# A nanobody against a LAGLIDADG homing endonuclease domain

The starting design was a 122-residue nanobody positioned against a mostly helical face of a homing endonuclease LAGLIDADG domain-containing protein from Micromonosporaceae.

Target: MQSYGVHWPCLLPQHGPGKKHERPIVLTDWQREIVAAHPGDFVRGLFHSDGCRVANRVTVRGRAYVYPRYMFSNESADIMGLCQWALDLLGVSWRMNRRNSLSVARREAVAALDRHVGPKS

Starting nanobody: QVQLVESGGGSVQPGESLRLSCQASGRIFKFLTMAWYRQAPGKQRELVARIRVGGRTEYGDSAWGRFTISRDNTRNTVYLQMTSLNVEDTAVYYCNGYDPAQPRSTGGYNYWGRGTQVTVSS

Residues are numbered sequentially along each chain, not by an antibody scheme. The nanobody's CDR1 lay against target Arg32, Glu33, Ala36 and Trp85, while CDR2 reached Trp85, Asp88, Leu89 and Ser93. CDR3 spanned Trp85, Arg32 and the target loop around Pro24.

All structures were computed, and each mutation's effect was inferred from how the predicted interface scored, not from measurement. Mutated residues always belong to the binder.

## Trial 1: p.Phe31Tyr + p.Asp99Lys

Phe31 in CDR1 packed on target Arg32, Glu33, Ala36 and Trp85, with a backbone hydrogen bond to Trp85. Asp99 in CDR3 formed a salt bridge with Arg32. The variant ranked far worse and had no reliable pose. Lysine beside Arg32 probably turned attraction into repulsion, though the tyrosine may also have contributed.

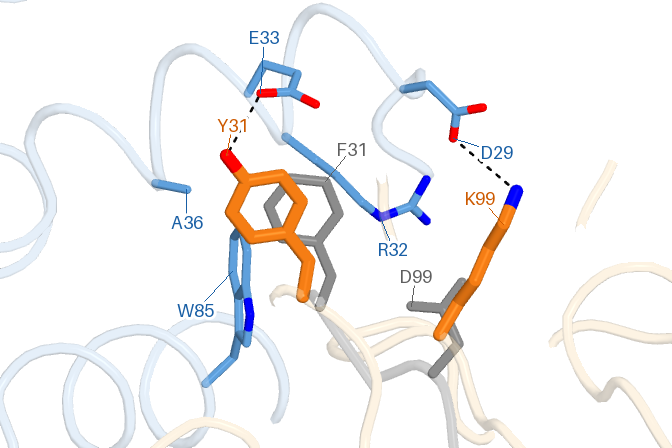
p.Phe31Tyr + p.Asp99Lys near target Arg32, Glu33 and Trp85, with old side chains gray, new ones orange and target residues blue. Throughout, dashed lines are the polar contacts of just the one model drawn; only those that persist from model to model count as bonds in the text.

## Trial 2: p.Ile28Ala + p.Gly54Asp + p.Pro100Ala

Ile28 in CDR1 rested on target Arg32, Gly54 in CDR2 grazed Asp88, and Pro100 in CDR3 lay against Trp85. The combination was predicted to be severely damaging, leaving the pose uncertain. The alanines removed nonpolar surface, and the aspartate may have repelled Asp88.

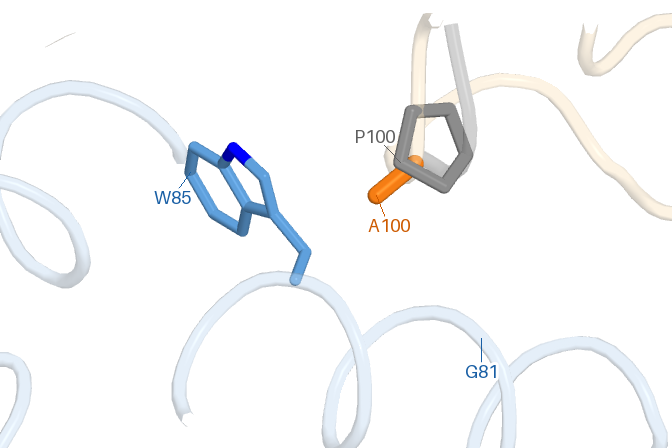
p.Pro100Ala beside target Gly81 and Trp85.

## Trial 3: p.Ile28Val + p.Val53Ile

Ile28 contacted target Arg32, and Val53 in CDR2 sat against Trp85 and Leu89. Predicted binding was reduced. No dependable pose emerged, so contacts could not explain the cost of these conservative swaps.

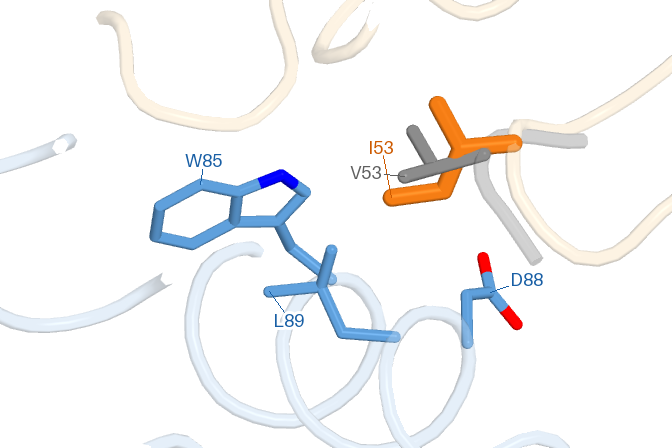
p.Val53Ile near target Trp85, Asp88 and Leu89.

## Trial 4: p.Phe31Pro + p.Gly54Tyr

Phe31 bridged two target helices, while Gly54 only brushed Asp88. The pair was far inferior by the score and could not be placed with confidence. Proline lacks both an aromatic ring and a backbone NH, and tyrosine may have crowded the CDR2 turn.

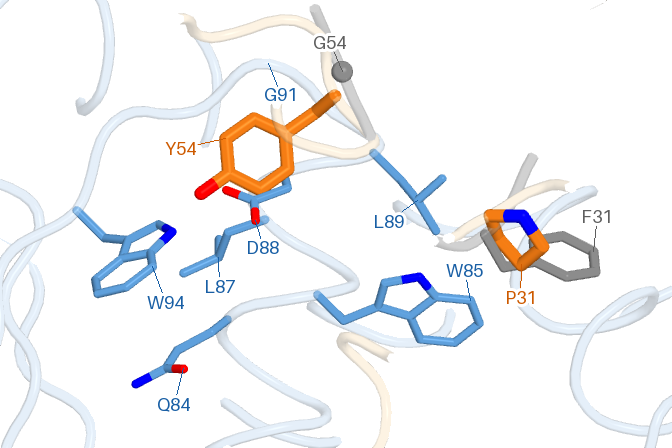
p.Phe31Pro + p.Gly54Tyr laid onto the earlier pose, near target Trp85, Asp88 and Leu89.

## Trial 5: p.Lys30Arg + p.Arg56Leu + p.Pro100Tyr

Lys30 in CDR1 paired with target Glu33, Arg56 in CDR2 leaned on Ser93, and Pro100 touched Trp85. Together the mutations were predicted to be advantageous, and the variant became the working design. Arg30 kept the salt bridge, Leu56 met Gly91, and Tyr100 covered Gly81, Gln84 and Trp85. That broader packing plausibly helped, although no mutation was tested alone.

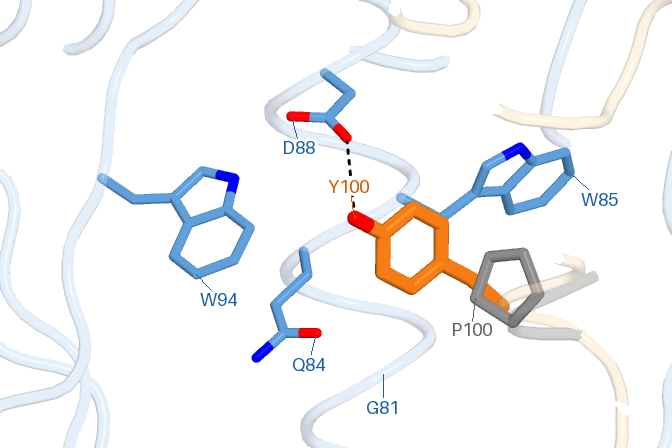
p.Pro100Tyr near target Gly81, Gln84 and Trp85.

## Trial 6: p.Tyr100Lys + p.Ser105Met

Tyr100 lay across target Gly81, Gln84 and Trp85, and Ser105 in CDR3 skimmed Pro24. This variant ranked worse than the working design. Lys100 retained Gln84 and Trp85 and gained a salt bridge to Asp88, while Met105 found no stable partner. Binder Ala101 lost its backbone hydrogen bond to target Leu27, suggesting a loop shift that the new charge pair did not offset.

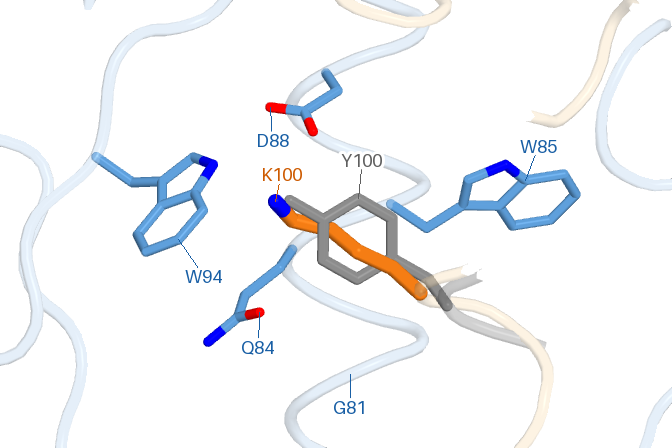
p.Tyr100Lys near target Gln84, Trp85 and Asp88.

## Trial 7: p.Gly54Met + p.Pro103Val

Gly54 lay at the edge of target Asp88 and Leu89, and Pro103 in CDR3 rested on Pro24 and Val26. The mutations were predicted to destabilize the complex. Met54 reached Leu89, but its CDR2 neighbors lost packing on Asp88 and Gly91. Val103 moved from the target loop to Gly81. Both loops may have depended on the backbone shapes that glycine and proline allow.

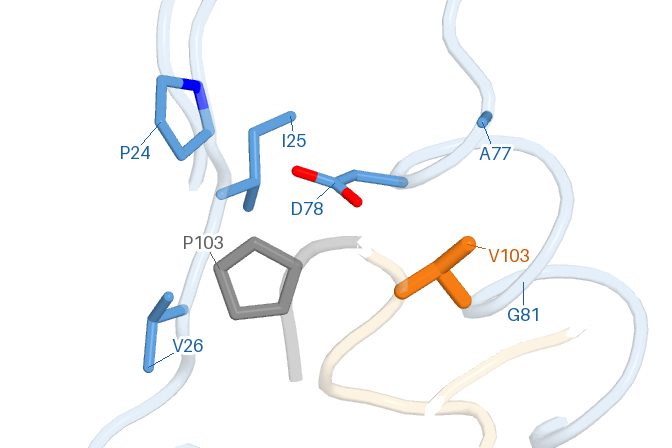
p.Pro103Val near target Pro24, Val26 and Gly81.

## Trial 8: p.Phe31Gln + p.Arg52Tyr + p.Val53Trp

Phe31 and Val53 both contacted target Trp85, and Arg52 in CDR2 formed a salt bridge with Asp88. Predicted binding was sharply reduced, with no trustworthy pose. Losing the phenyl ring, losing the charge and adding bulk at position 53 were all possible causes.

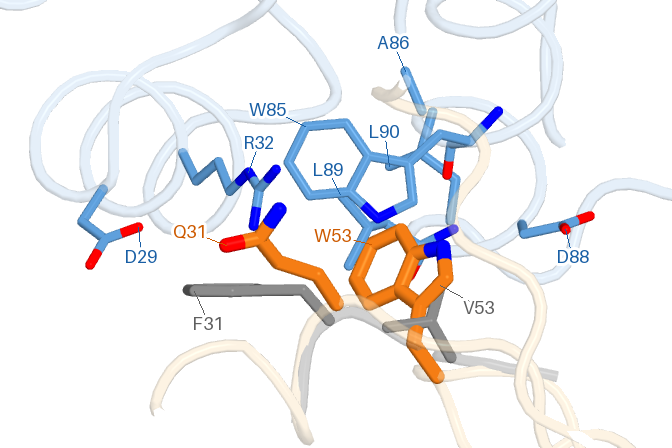
p.Val53Trp + p.Phe31Gln laid onto the earlier pose, near target Arg32, Trp85 and Leu89.

## Trial 9: p.Arg30Lys + p.Tyr100Gly + p.Ala101Pro

Arg30 paired with target Glu33, and Tyr100 covered Gly81, Gln84 and Trp85. Ala101 in CDR3 packed on Leu27 and Arg32, with a backbone hydrogen bond to Leu27. The variant ranked far worse. Lys30 preserved the salt bridge, but Gly100 held no lasting contact and Pro101 shifted to Gln84 and Trp94. The altered CDR3 was the likelier cause.

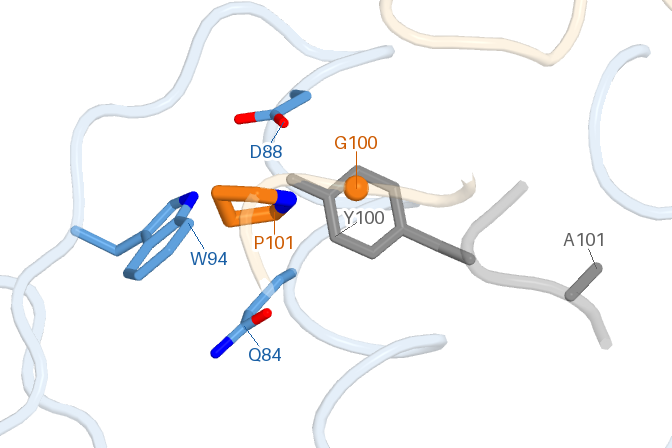
p.Ala101Pro + p.Tyr100Gly near target Gln84, Asp88 and Trp94, with the old binder laid onto the new pose.

## Trial 10: p.Val53Pro + p.Gly108Glu

Val53 touched target Trp85, Asp88 and Leu89, whereas Gly108 in CDR3 had no consistent partner. The pair was far superior by the score and was carried into the working design. Pro53 contacted only Asp88, and Glu108 stayed off the target.

CDR3 settled differently: binder Tyr100 traded Gly81 for Trp94, Ala101 exchanged its Leu27 hydrogen bond for packing on Trp85, and Gln102 hydrogen-bonded to Arg32. Binder Ile28 left Arg32. Proline may have stiffened CDR2, or glutamate may have reshaped CDR3; their effects were not separated.

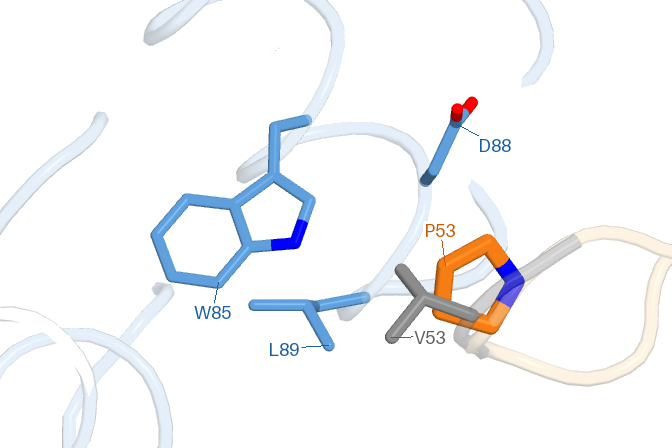
p.Val53Pro near target Trp85, Asp88 and Leu89.

## Trial 11: p.Arg27Tyr + p.Tyr100Ile

Binder Arg27 in CDR1 formed a salt bridge with target Asp29, and Tyr100 packed on Gln84, Trp85 and Trp94. The mutations were predicted to be tolerated, with essentially no change in rank, and were not kept. Tyr27 hydrogen-bonded to Asp29, and Ile100 retained all three partners, though binder Gln102 lost its bond to Arg32. Position 100 apparently needed nonpolar bulk more than aromaticity.

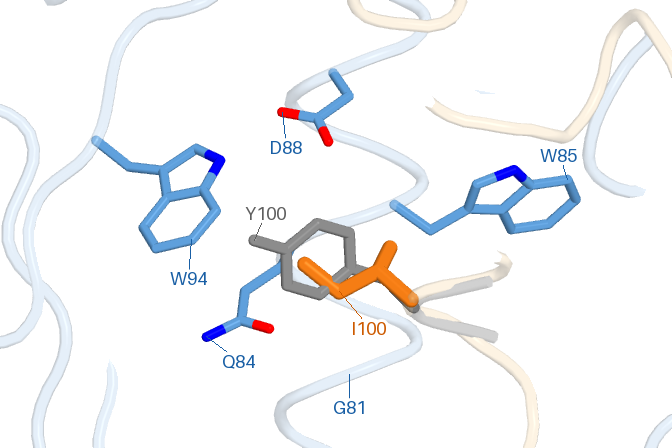
p.Tyr100Ile near target Gln84, Trp85 and Trp94.

## Trial 12: p.Arg52Asn + p.Ala101Gly

Arg52 paired with target Asp88, and Ala101 sat against Trp85. The variant was inferior by the score. Asn52 offered Asp88 only a neutral hydrogen bond, Gly101 made glancing contacts, and binder Pro103 slipped off Pro24 and Ile25. Weaker charge pairing and a looser CDR3 could both have contributed.

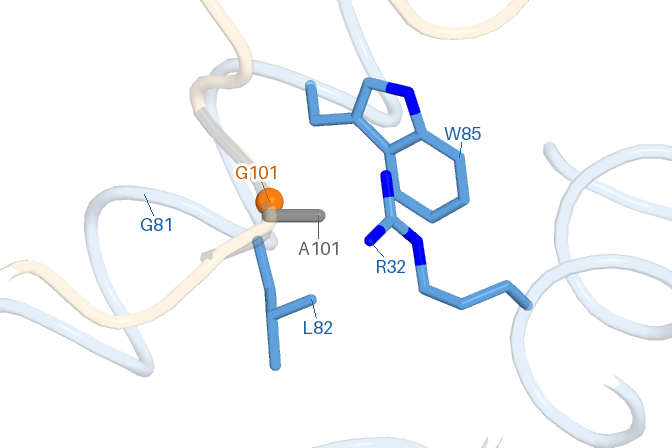
p.Ala101Gly near target Arg32, Leu82 and Trp85.

## Trial 13: p.Arg30Asn + p.Arg104Asn

Arg30 formed a salt bridge with target Glu33, while Arg104 in CDR3 just reached Asp78. The pair was predicted to destabilize the complex strongly. Asn30 only grazed Trp85, Asn104 kept no regular contact, and packing on Asp88, Ser93 and Trp94 was lost elsewhere. Removing two positive charges near acidic residues probably loosened the fit.

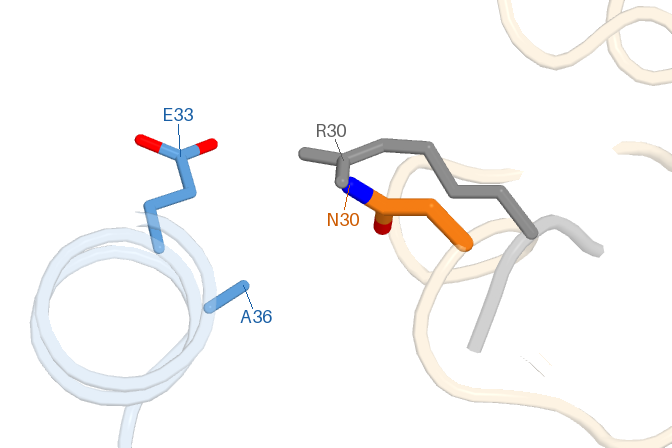
p.Arg30Asn near target Glu33 and Ala36.

## Trial 14: p.Leu56Val + p.Arg104Gly

Leu56 rested on target Gly91 and Ser93, and Arg104 lay marginally against Asp78. Predicted binding fell steeply. Val56 kept only Gly91, and Gly104 still brushed Asp78. These small contact changes did not explain so large a drop, though Arg104 may have mattered through its charge or the loop's shape.

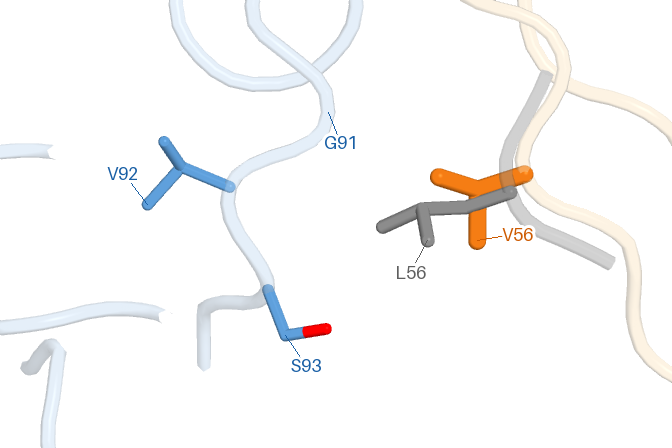
p.Leu56Val near target Gly91, Val92 and Ser93.

## Trial 15: p.Phe31Tyr + p.Asp99Phe + p.Ser105Leu

Phe31 packed on target Arg32, Ala36 and Trp85, Asp99 paired with Arg32, and Ser105 skimmed Pro24. The set was predicted to be highly damaging. Tyr31 kept the backbone hydrogen bond to Trp85, Phe99 packed on Arg32 and Trp85, and Leu105 had no settled contact. Binder Arg27 and Gln102 also lost their polar bonds. Packing seemed a poor substitute for the Arg32 salt bridge, but as in trial 1, the tyrosine could not be excluded as a cause.

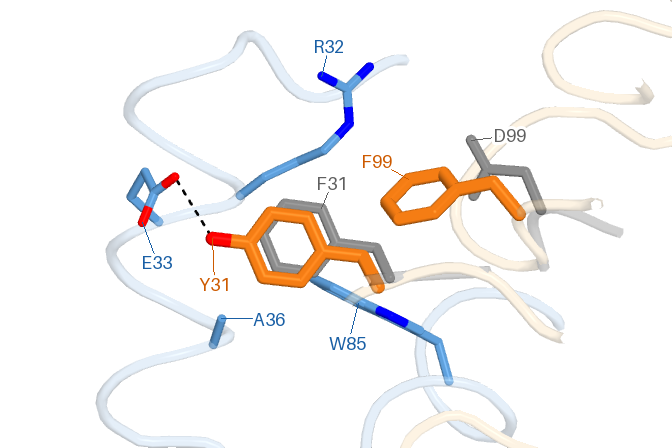
p.Phe31Tyr + p.Asp99Phe near target Arg32, Ala36 and Trp85.

## Trial 16: p.Arg52Tyr + p.Tyr100Ile + p.Pro103Ile

Arg52 paired with target Asp88, Tyr100 covered Gln84, Trp85 and Trp94, and Pro103 lay on Pro24, Ile25, Val26 and Asp78. The variant ranked worse. Tyr52 touched Asp88 without a salt bridge, Ile100 kept its partners, and Ile103 lost steady contact. Since Ile100 was tolerated in trial 11, the other two mutations were the likelier causes.

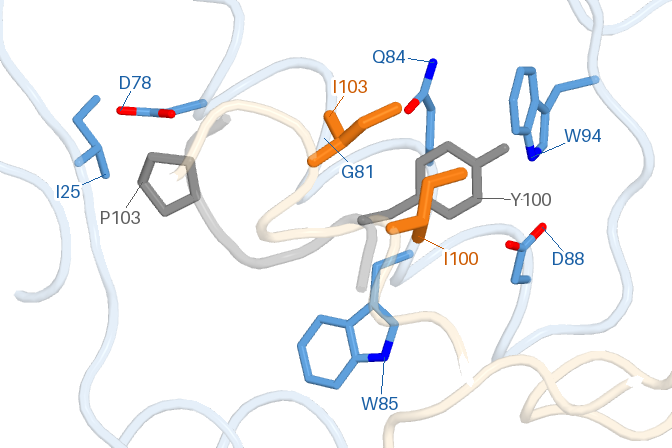
p.Tyr100Ile + p.Pro103Ile near target Ile25, Asp78, Trp85 and Trp94.

## The resulting design

The best design came from trial 10 and carried p.Lys30Arg + p.Val53Pro + p.Arg56Leu + p.Pro100Tyr + p.Gly108Glu. It ranked far better than the start, with a confidently predicted interface.

Final nanobody: QVQLVESGGGSVQPGESLRLSCQASGRIFRFLTMAWYRQAPGKQRELVARIRPGGLTEYGDSAWGRFTISRDNTRNTVYLQMTSLNVEDTAVYYCNGYDYAQPRSTGEYNYWGRGTQVTVSS

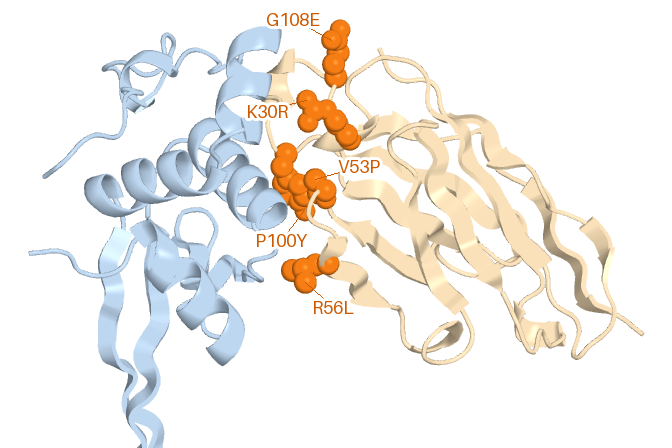
The final complex, with the target pale blue, the binder pale orange and side chains differing from the start as orange spheres.

## What the predictions favor

The predictions favored nonpolar packing around target Trp85, supplied by binder Phe31, Ala101 and a sizable residue at position 100, either tyrosine or isoleucine. Complementary charges surrounded this patch: binder Arg30 with target Glu33, Arg52 with Asp88, and Asp99 with Arg32. Binder position 27 could meet Asp29 with arginine or tyrosine.

The favored CDR2 had a compact Pro53, a Gly54 whose backbone hydrogen-bonded to target Asp88, and Leu56 against Gly91 and Ser93. The favored CDR3 placed Pro103 on the target's Pro24 loop and kept Arg104 and Glu108, despite their slight or absent contacts.

The predictions argued against replacing Phe31 or Arg104, removing the charge at positions 30, 52 or 99, enlarging positions 53 or 54, and putting glycine or lysine at position 100. Every trial combined mutations, so these preferences remain inferences about individual residues.